Side-chain replacements in a minibinder for an ArsR/SmtB family regulator

The target is a metalloregulator ArsR/SmtB family transcription factor from Roseibium.

Target sequence: MCSATTEGLVPSEDERLATVYRALAHPARLAILRRLRSEPGACCGDIVKCLPLAQSTVSQHLQALKDAGLLMCQVKGRCCHYRVNEAGLQFARAASADFLDEIRIVDATGSSDKAITAVEQPPVCCPEGADP

Starting binder sequence: KLLIIIRILILAYIEGRLIDQKDALDHELERRREEAKKGGSPEIEEEIRQLQAQIQQIQSQINQVQALANIEIAKLSQ

Co-folded model of the target and the binder:
Amino acid sequence: MCSATTEGLVPSEDERLATVYRALAHPARLAILRRLRSEPGACCGDIVKCLPLAQSTVSQHLQALKDAGLLMCQVKGRCCHYRVNEAGLQFARAASADFLDEIRIVDATGSSDKAITAVEQPPVCCPEGADP
Amino acid sequence: KLLIIIRILILAYIEGRLIDQKDALDHELERRREEAKKGGSPEIEEEIRQLQAQIQQIQSQINQVQALANIEIAKLSQ
């Protein structure tokens, strides 16, 4: 088992943020987070019932989210009950805002002009009947 | 710094594709194991062996991509 020689230091905020971004970069993981927000304490088996994924795949996604600090697992009896880690979400929100503020376009003018990054999402009023 | 983040996200995309491929094979392996319970044959046993090998190979690729992503993440503390 590897000891503290590689991870004995507190990870930097950028390290933690990148780990969060990596964990969130899969649609199934976003779906899992939304599910656990509405059904805190669900087991892997409960989540598998709601997703078209093998149980081993759901476990792999859950582990990735847990390793990023976005989920907590509490063992109760025979299974692990997952819930969203609110402290992890608060870190992700704050660190992401700091990072995005740092990298917005301030090149020639030094102004914080967010409009230049403005391939922003269209308004999110998507009609439900728009797909065939 | 931004380039490092982009590389991490590309690796995460590759990892996600590999996970999806493994998921499909896990489903097929489950089906073949159910067939073997009903009446195994050398052909079914060979198919199970081949699926297990493919799943192991994909898992090894997932582990490698995860290790590469960890290396990129570690650059952010330097």

All structures and changes in binding described here are computational predictions, not measurements.

What happens when the binder receives His27→Gln/Gln66→Asn, in its first and second helices respectively?

Prediction: The variant ranks better and becomes the incumbent. Gln27 still rests against target Ala54, but its backbone hydrogen bond moves from Ala54 to Pro52 in the same loop. Gln66 only grazed target Arg22, whereas the shorter Asn66 hydrogen-bonds to it. Either change could be responsible.

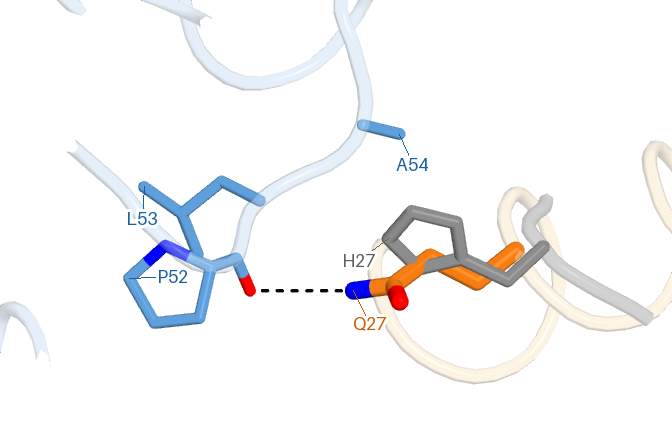
His27→Gln beside target Pro52, Leu53 and Ala54, with the old side chain gray, the new one orange and target residues blue. The close-ups each come from a single predicted structure, whose polar contacts are dashed; only those that persist from model to model count as bonds in the text.

How does the binder fare with Gly16→Thr/Ala69→Asp?

Prediction: It ranks far worse. Thr16 packs against target His26, which glycine hardly reached, and hydrogen-bonds to the Ala25 backbone. Asp69 lies against target Arg22 as alanine did, without forming a salt bridge. Elsewhere, binder Lys1 loses target Phe99 and Glu102, and binder Leu9 loses Tyr21, suggesting that the added bulk shifts the first helix.

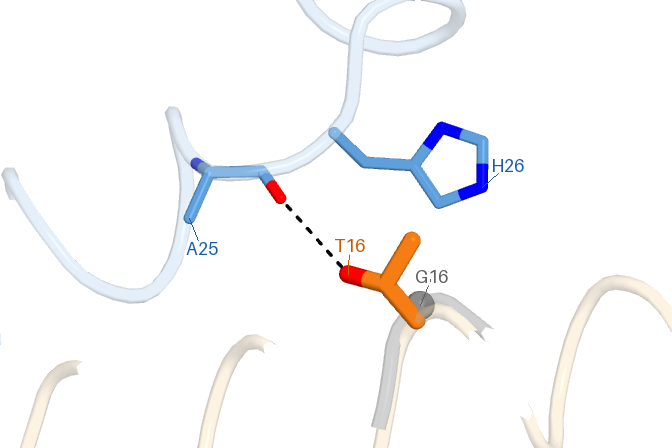
Gly16→Thr with target Ala25 and His26.

What follows from Ile19→Leu/Asp23→Ser in the first helix?

Prediction: The pair is computed to be unfavorable. Leu19 keeps target Gln60 but trades His61 for Thr57. Ser23 retains the hydrogen bond to the target's Ala54 backbone, yet loses aspartate's bond to Thr57 and its packing with Leu53. Binder Gln27 also releases Pro52. Gains by binder Ile8 at Arg22 and Lys22 at Gln60 apparently do not compensate.

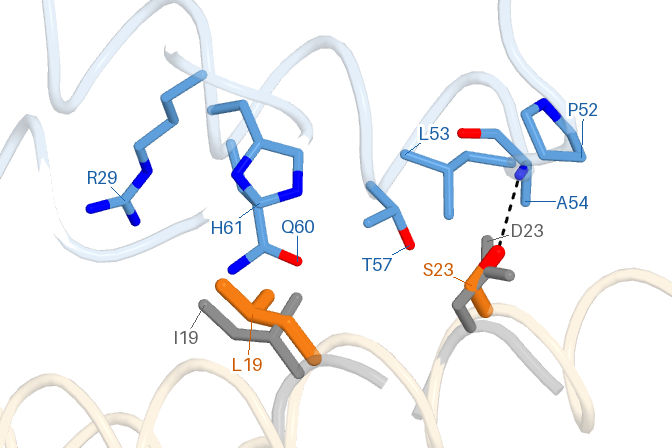
Ile19→Leu/Asp23→Ser near target Leu53, Ala54, Thr57, Gln60 and His61.

What is the effect of Ala12→Leu/Glu15→Asp/Asn70→Tyr/Ala74→Arg, spread over both helices?

Prediction: This variant ranks far worse, and the model cannot place it reliably. In the incumbent, binder Ala12 packs against target Arg22 and Asn70 hydrogen-bonds to it. Larger residues may crowd that arginine, though no single replacement can be blamed.

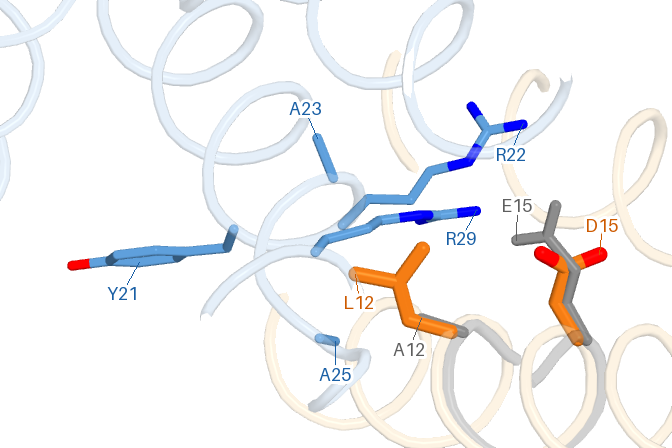
Ala12→Leu/Glu15→Asp laid onto the incumbent's pose, near target Tyr21, Arg22 and Arg29.

Where does Ala12→Lys/Gly16→Asn leave the binder?

Prediction: Far below the incumbent, with no dependable binding arrangement. Both replacements enlarge small residues facing the target, and Lys12 would bring a positive charge alongside target Arg22. Crowding and repulsion are plausible causes.

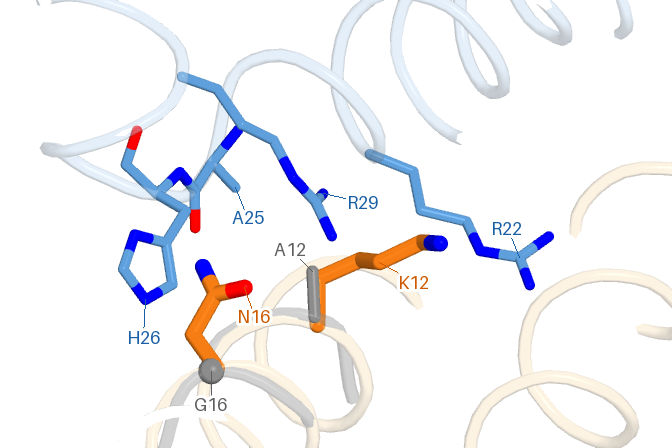
Ala12→Lys/Gly16→Asn superimposed on the incumbent's pose, with target Arg22, Ala25 and His26.

How do the adjacent replacements Lys22→Gly/Asp23→Glu compare with the incumbent?

Prediction: They are computed to be strongly unfavorable. Glu23 preserves the hydrogen bonds to target Ala54 and Thr57, although its packing moves from Thr57 to Ala54. Gly22 gives up a marginal contact with target Ser56 and Gln60, and distant binder Lys1 loses Asp14 and Phe99. The local contacts explain little, but glycine may weaken the helix, or the longer acid may displace it.

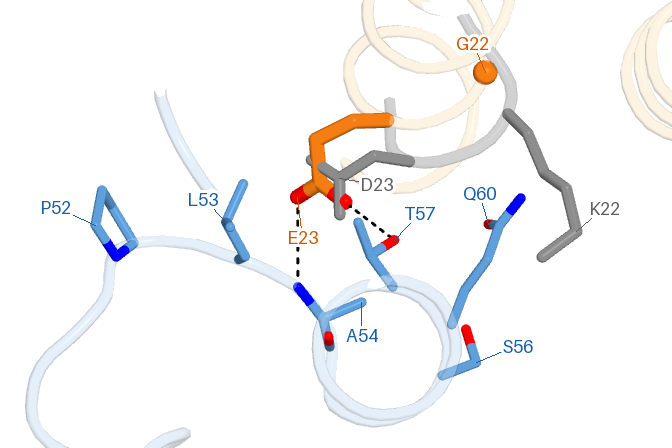
Lys22→Gly/Asp23→Glu near target Leu53, Ala54, Ser56, Thr57 and Gln60.

What does Ala12→Tyr/Asp23→Gly do?

Prediction: The ranking is far worse and the binder's position uncertain. A large ring replaces the methyl group against target Arg22, while glycine removes the side chain that engaged target Leu53 and Thr57. Either could unseat the helix.

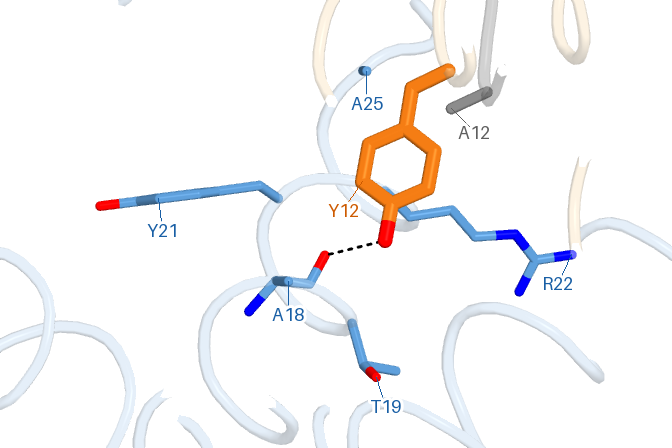
Ala12→Tyr among target Ala18, Tyr21, Arg22 and Ala25.

How is Ile19→Thr/Asp20→Arg received?

Prediction: It ranks far worse, and no convincing complex emerges. Threonine offers less nonpolar surface than the isoleucine lying against target Gln60 and His61. Arginine replaces the acid that hydrogen-bonded to target His26, and its charge may be unwelcome near target Arg29.

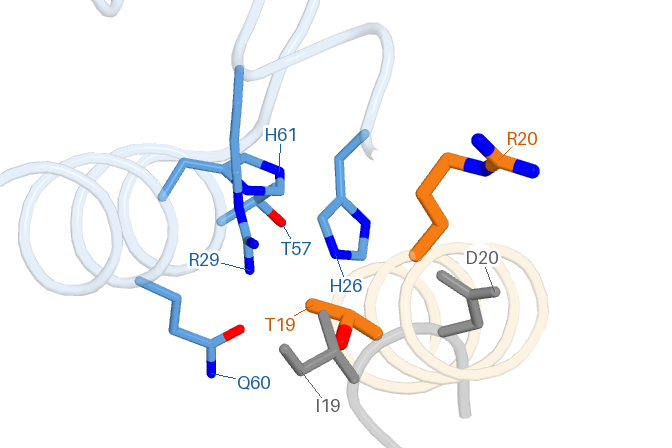
Ile19→Thr/Asp20→Arg with target His26, Arg29, Gln60 and His61.

What comes of Ile5→Met/Ile8→Arg/Glu15→Ser/Gln27→Asn along the first helix?

Prediction: The combination is computed to be very unfavorable, with its placement unresolved. Binder Ile5 had packed against target Tyr21 and Phe99, and Gln27 had reached the Pro52 backbone. Arg8 adds positive charge near target Arg22, while Ser15 removes an acid near Arg29. Their individual effects cannot be separated.

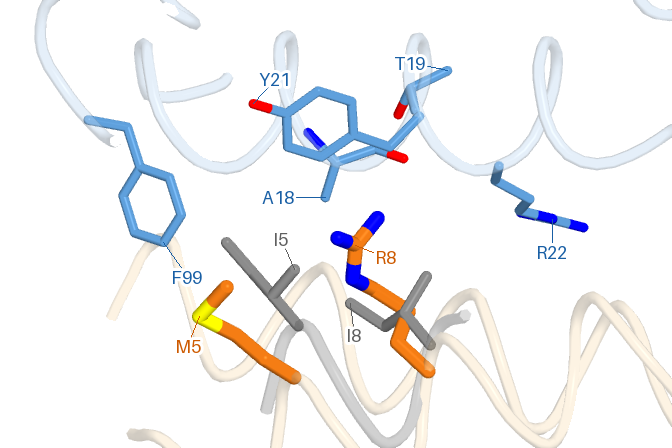
Ile5→Met/Ile8→Arg laid onto the incumbent's pose, beside target Ala18, Tyr21, Arg22 and Phe99.

How does Ile8→Thr/Ala12→Met/Asp23→Tyr/Ala74→Tyr rank?

Prediction: Far worse, without a trustworthy docking position. Binder Ile8 and Ala74 made only glancing contacts, so suspicion falls more on enlarging Ala12 against target Arg22 and on replacing Asp23's compact carboxylate with a ring beside target Ala54 and Thr57.

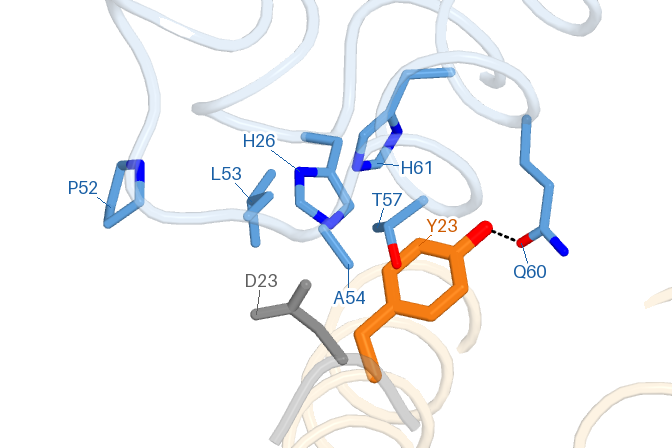
Asp23→Tyr near target Leu53, Ala54 and Thr57.

What results from Leu2→Met/Ile19→His?

Prediction: The variant ranks far worse and finds no well-defined place on the target. Binder Leu2 had rested on target Phe99, and methionine remains nonpolar. Histidine is the sharper change, offering a flat, polar ring that may fit target Gln60 and His61 less well than isoleucine.

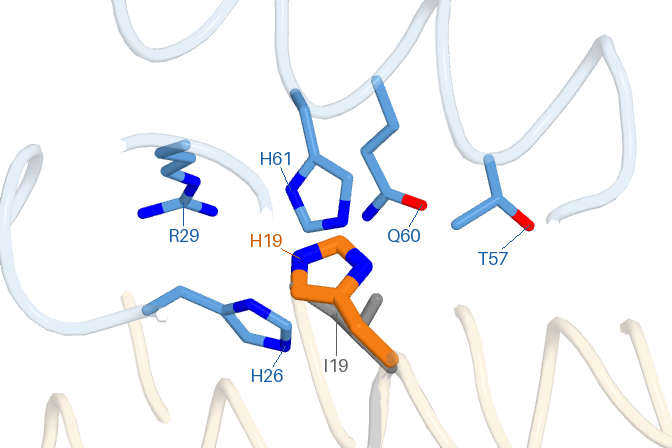
Ile19→His superimposed on the incumbent's pose, with target Thr57, Gln60 and His61.

What about Glu15→Asp/Asp23→His?

Prediction: These replacements are computed to be highly unfavorable, leaving the complex uncertain. Asp15 keeps its charge but has less reach toward target Arg29, which glutamate only brushed. His23 drops the negative charge and may be unable to reproduce aspartate's hydrogen bonds to target Ala54 and Thr57.

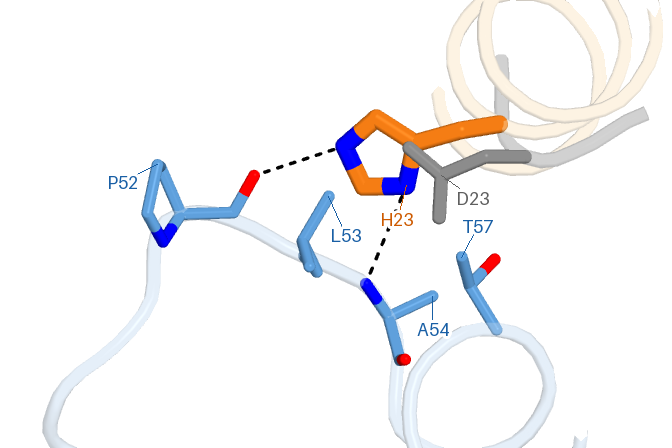
Asp23→His beside target Pro52, Leu53, Ala54 and Thr57.

How does the binder respond to Leu2→Ile/Glu15→Lys/Ile19→Tyr/Lys22→Arg?

Prediction: It ranks far worse, and its orientation cannot be established. Ile2 and Arg22 are conservative replacements in the binder. Likelier causes are the charge reversal near target Arg29 and the bulky tyrosine facing target Gln60 and His61.

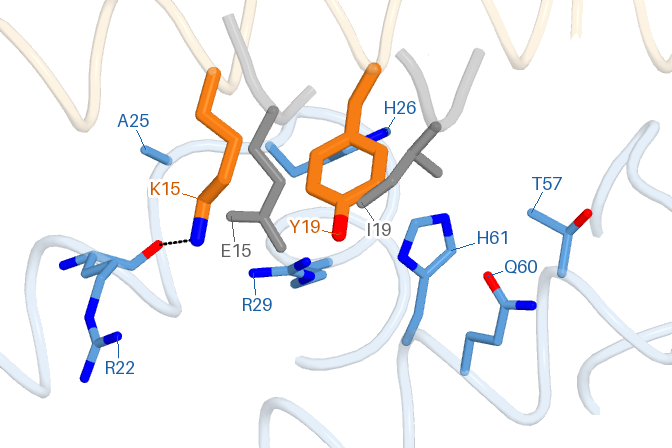
Glu15→Lys/Ile19→Tyr near target Arg29, Gln60 and His61.

What is the outcome of Ile5→Phe/Asp26→Glu, toward opposite ends of the first helix?

Prediction: The pair is computed to be favorable and is carried forward as the new incumbent. Phe5 keeps isoleucine's contacts with target Tyr21 and Phe99 and extends to Asp14, Leu17 and Ala18, apparently filling a largely nonpolar patch. The longer Glu26 keeps the hydrogen bond to target Ser56 and adds one to Thr57. Both may contribute.

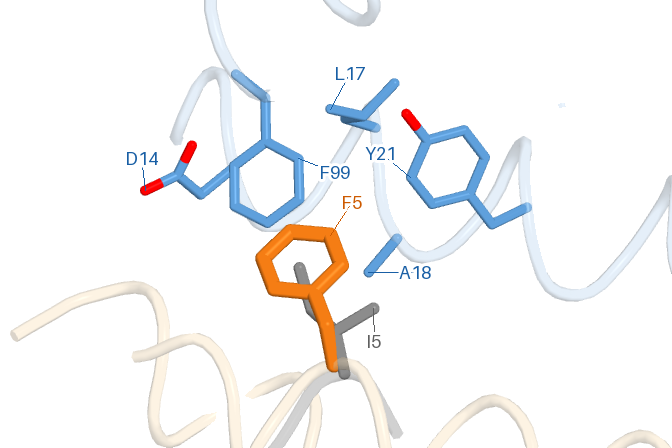
Ile5→Phe among target Asp14, Leu17, Ala18, Tyr21 and Phe99.

How does Phe5→Tyr/Ile8→Val/Lys22→Thr/Asn70→Asp compare with that incumbent?

Prediction: It ranks better and takes over as incumbent. Tyr5 retains the ring's packing while hydrogen-bonding to the side chain and backbone of target Asp14. Asp70 turns a hydrogen bond with target Arg22 into a salt bridge. Val8 settles against that arginine, which isoleucine only skimmed, and the backbone of binder Asn66 now bonds to it too. Thr22 gives up lysine's hydrogen bond to target Gln60, a loss the combination tolerates.

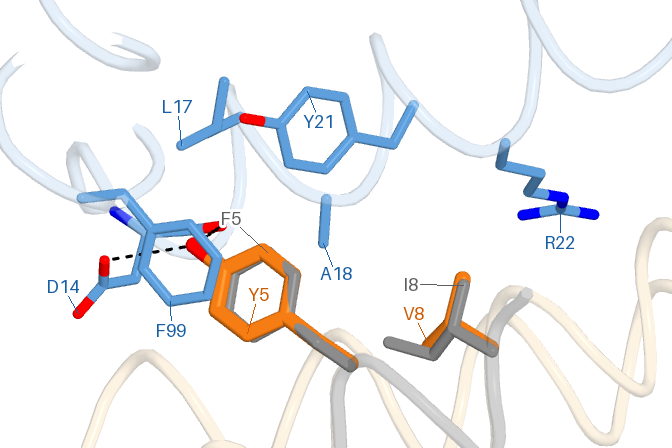
Phe5→Tyr/Ile8→Val with target Asp14, Leu17, Ala18, Tyr21, Arg22 and Phe99.

What happens with Lys1→Arg/Tyr5→Glu/Asp23→Trp/Ala69→Leu?

Prediction: The variant ranks far worse, with no credible bound position. Arg1 keeps the charge that paired with target Asp14 and Glu102, but Glu5 puts an acid into the nonpolar patch beside Asp14. Trp23 and Leu69 add bulk against target Thr57 and Arg22, respectively. Any of these could disrupt the fit.

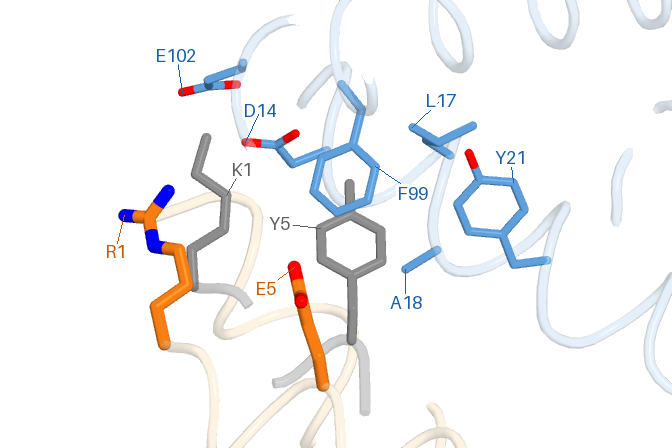
Lys1→Arg/Tyr5→Glu laid onto the incumbent's pose, near target Asp14, Tyr21, Phe99 and Glu102.

The best design overall carries Ile5→Tyr/Ile8→Val/Lys22→Thr/Asp26→Glu/His27→Gln/Gln66→Asn/Asn70→Asp. It ranks far better than the starting binder, and its interface is predicted with confidence.

Final binder sequence: KLLIYIRVLILAYIEGRLIDQTDALEQELERRREEAKKGGSPEIEEEIRQLQAQIQQIQSQINQVNALADIEIAKLSQ

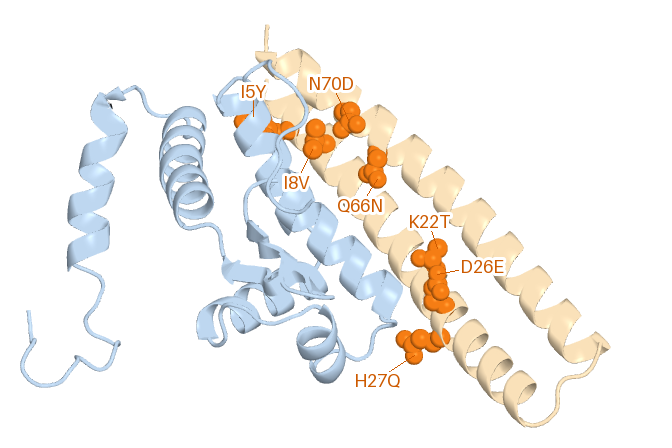
The whole final complex, with the target pale blue, the binder pale orange and side chains that differ from the start shown as orange spheres.

Because replacements always came in groups, the preferences at individual positions are inferences. The predictions favor an aromatic residue at binder position 5 against target Leu17, Ala18, Tyr21 and Phe99, with tyrosine also bonding to Asp14. Nearby, binder Lys1 pairs with target Asp14 and Glu102. Around target Arg22, they favor the binder's small nonpolar Val8, Ala12 and Ala69, together with polar Asn66 and acidic Asp70.

Farther along the first helix, the predictions favor keeping Glu15 for target Arg29, Gly16 and Asp20 beside His26, Ile19 against Gln60 and His61, Asp23 for Ala54 and Thr57, and Gln27 for the Pro52 backbone. They argue against added bulk at binder positions 12, 16 and 69, and against positive charge near the target's Arg22 and Arg29. Every variant that replaces binder Ile19 or Asp23 ranks worse, even when the new side chain is a close chemical relative.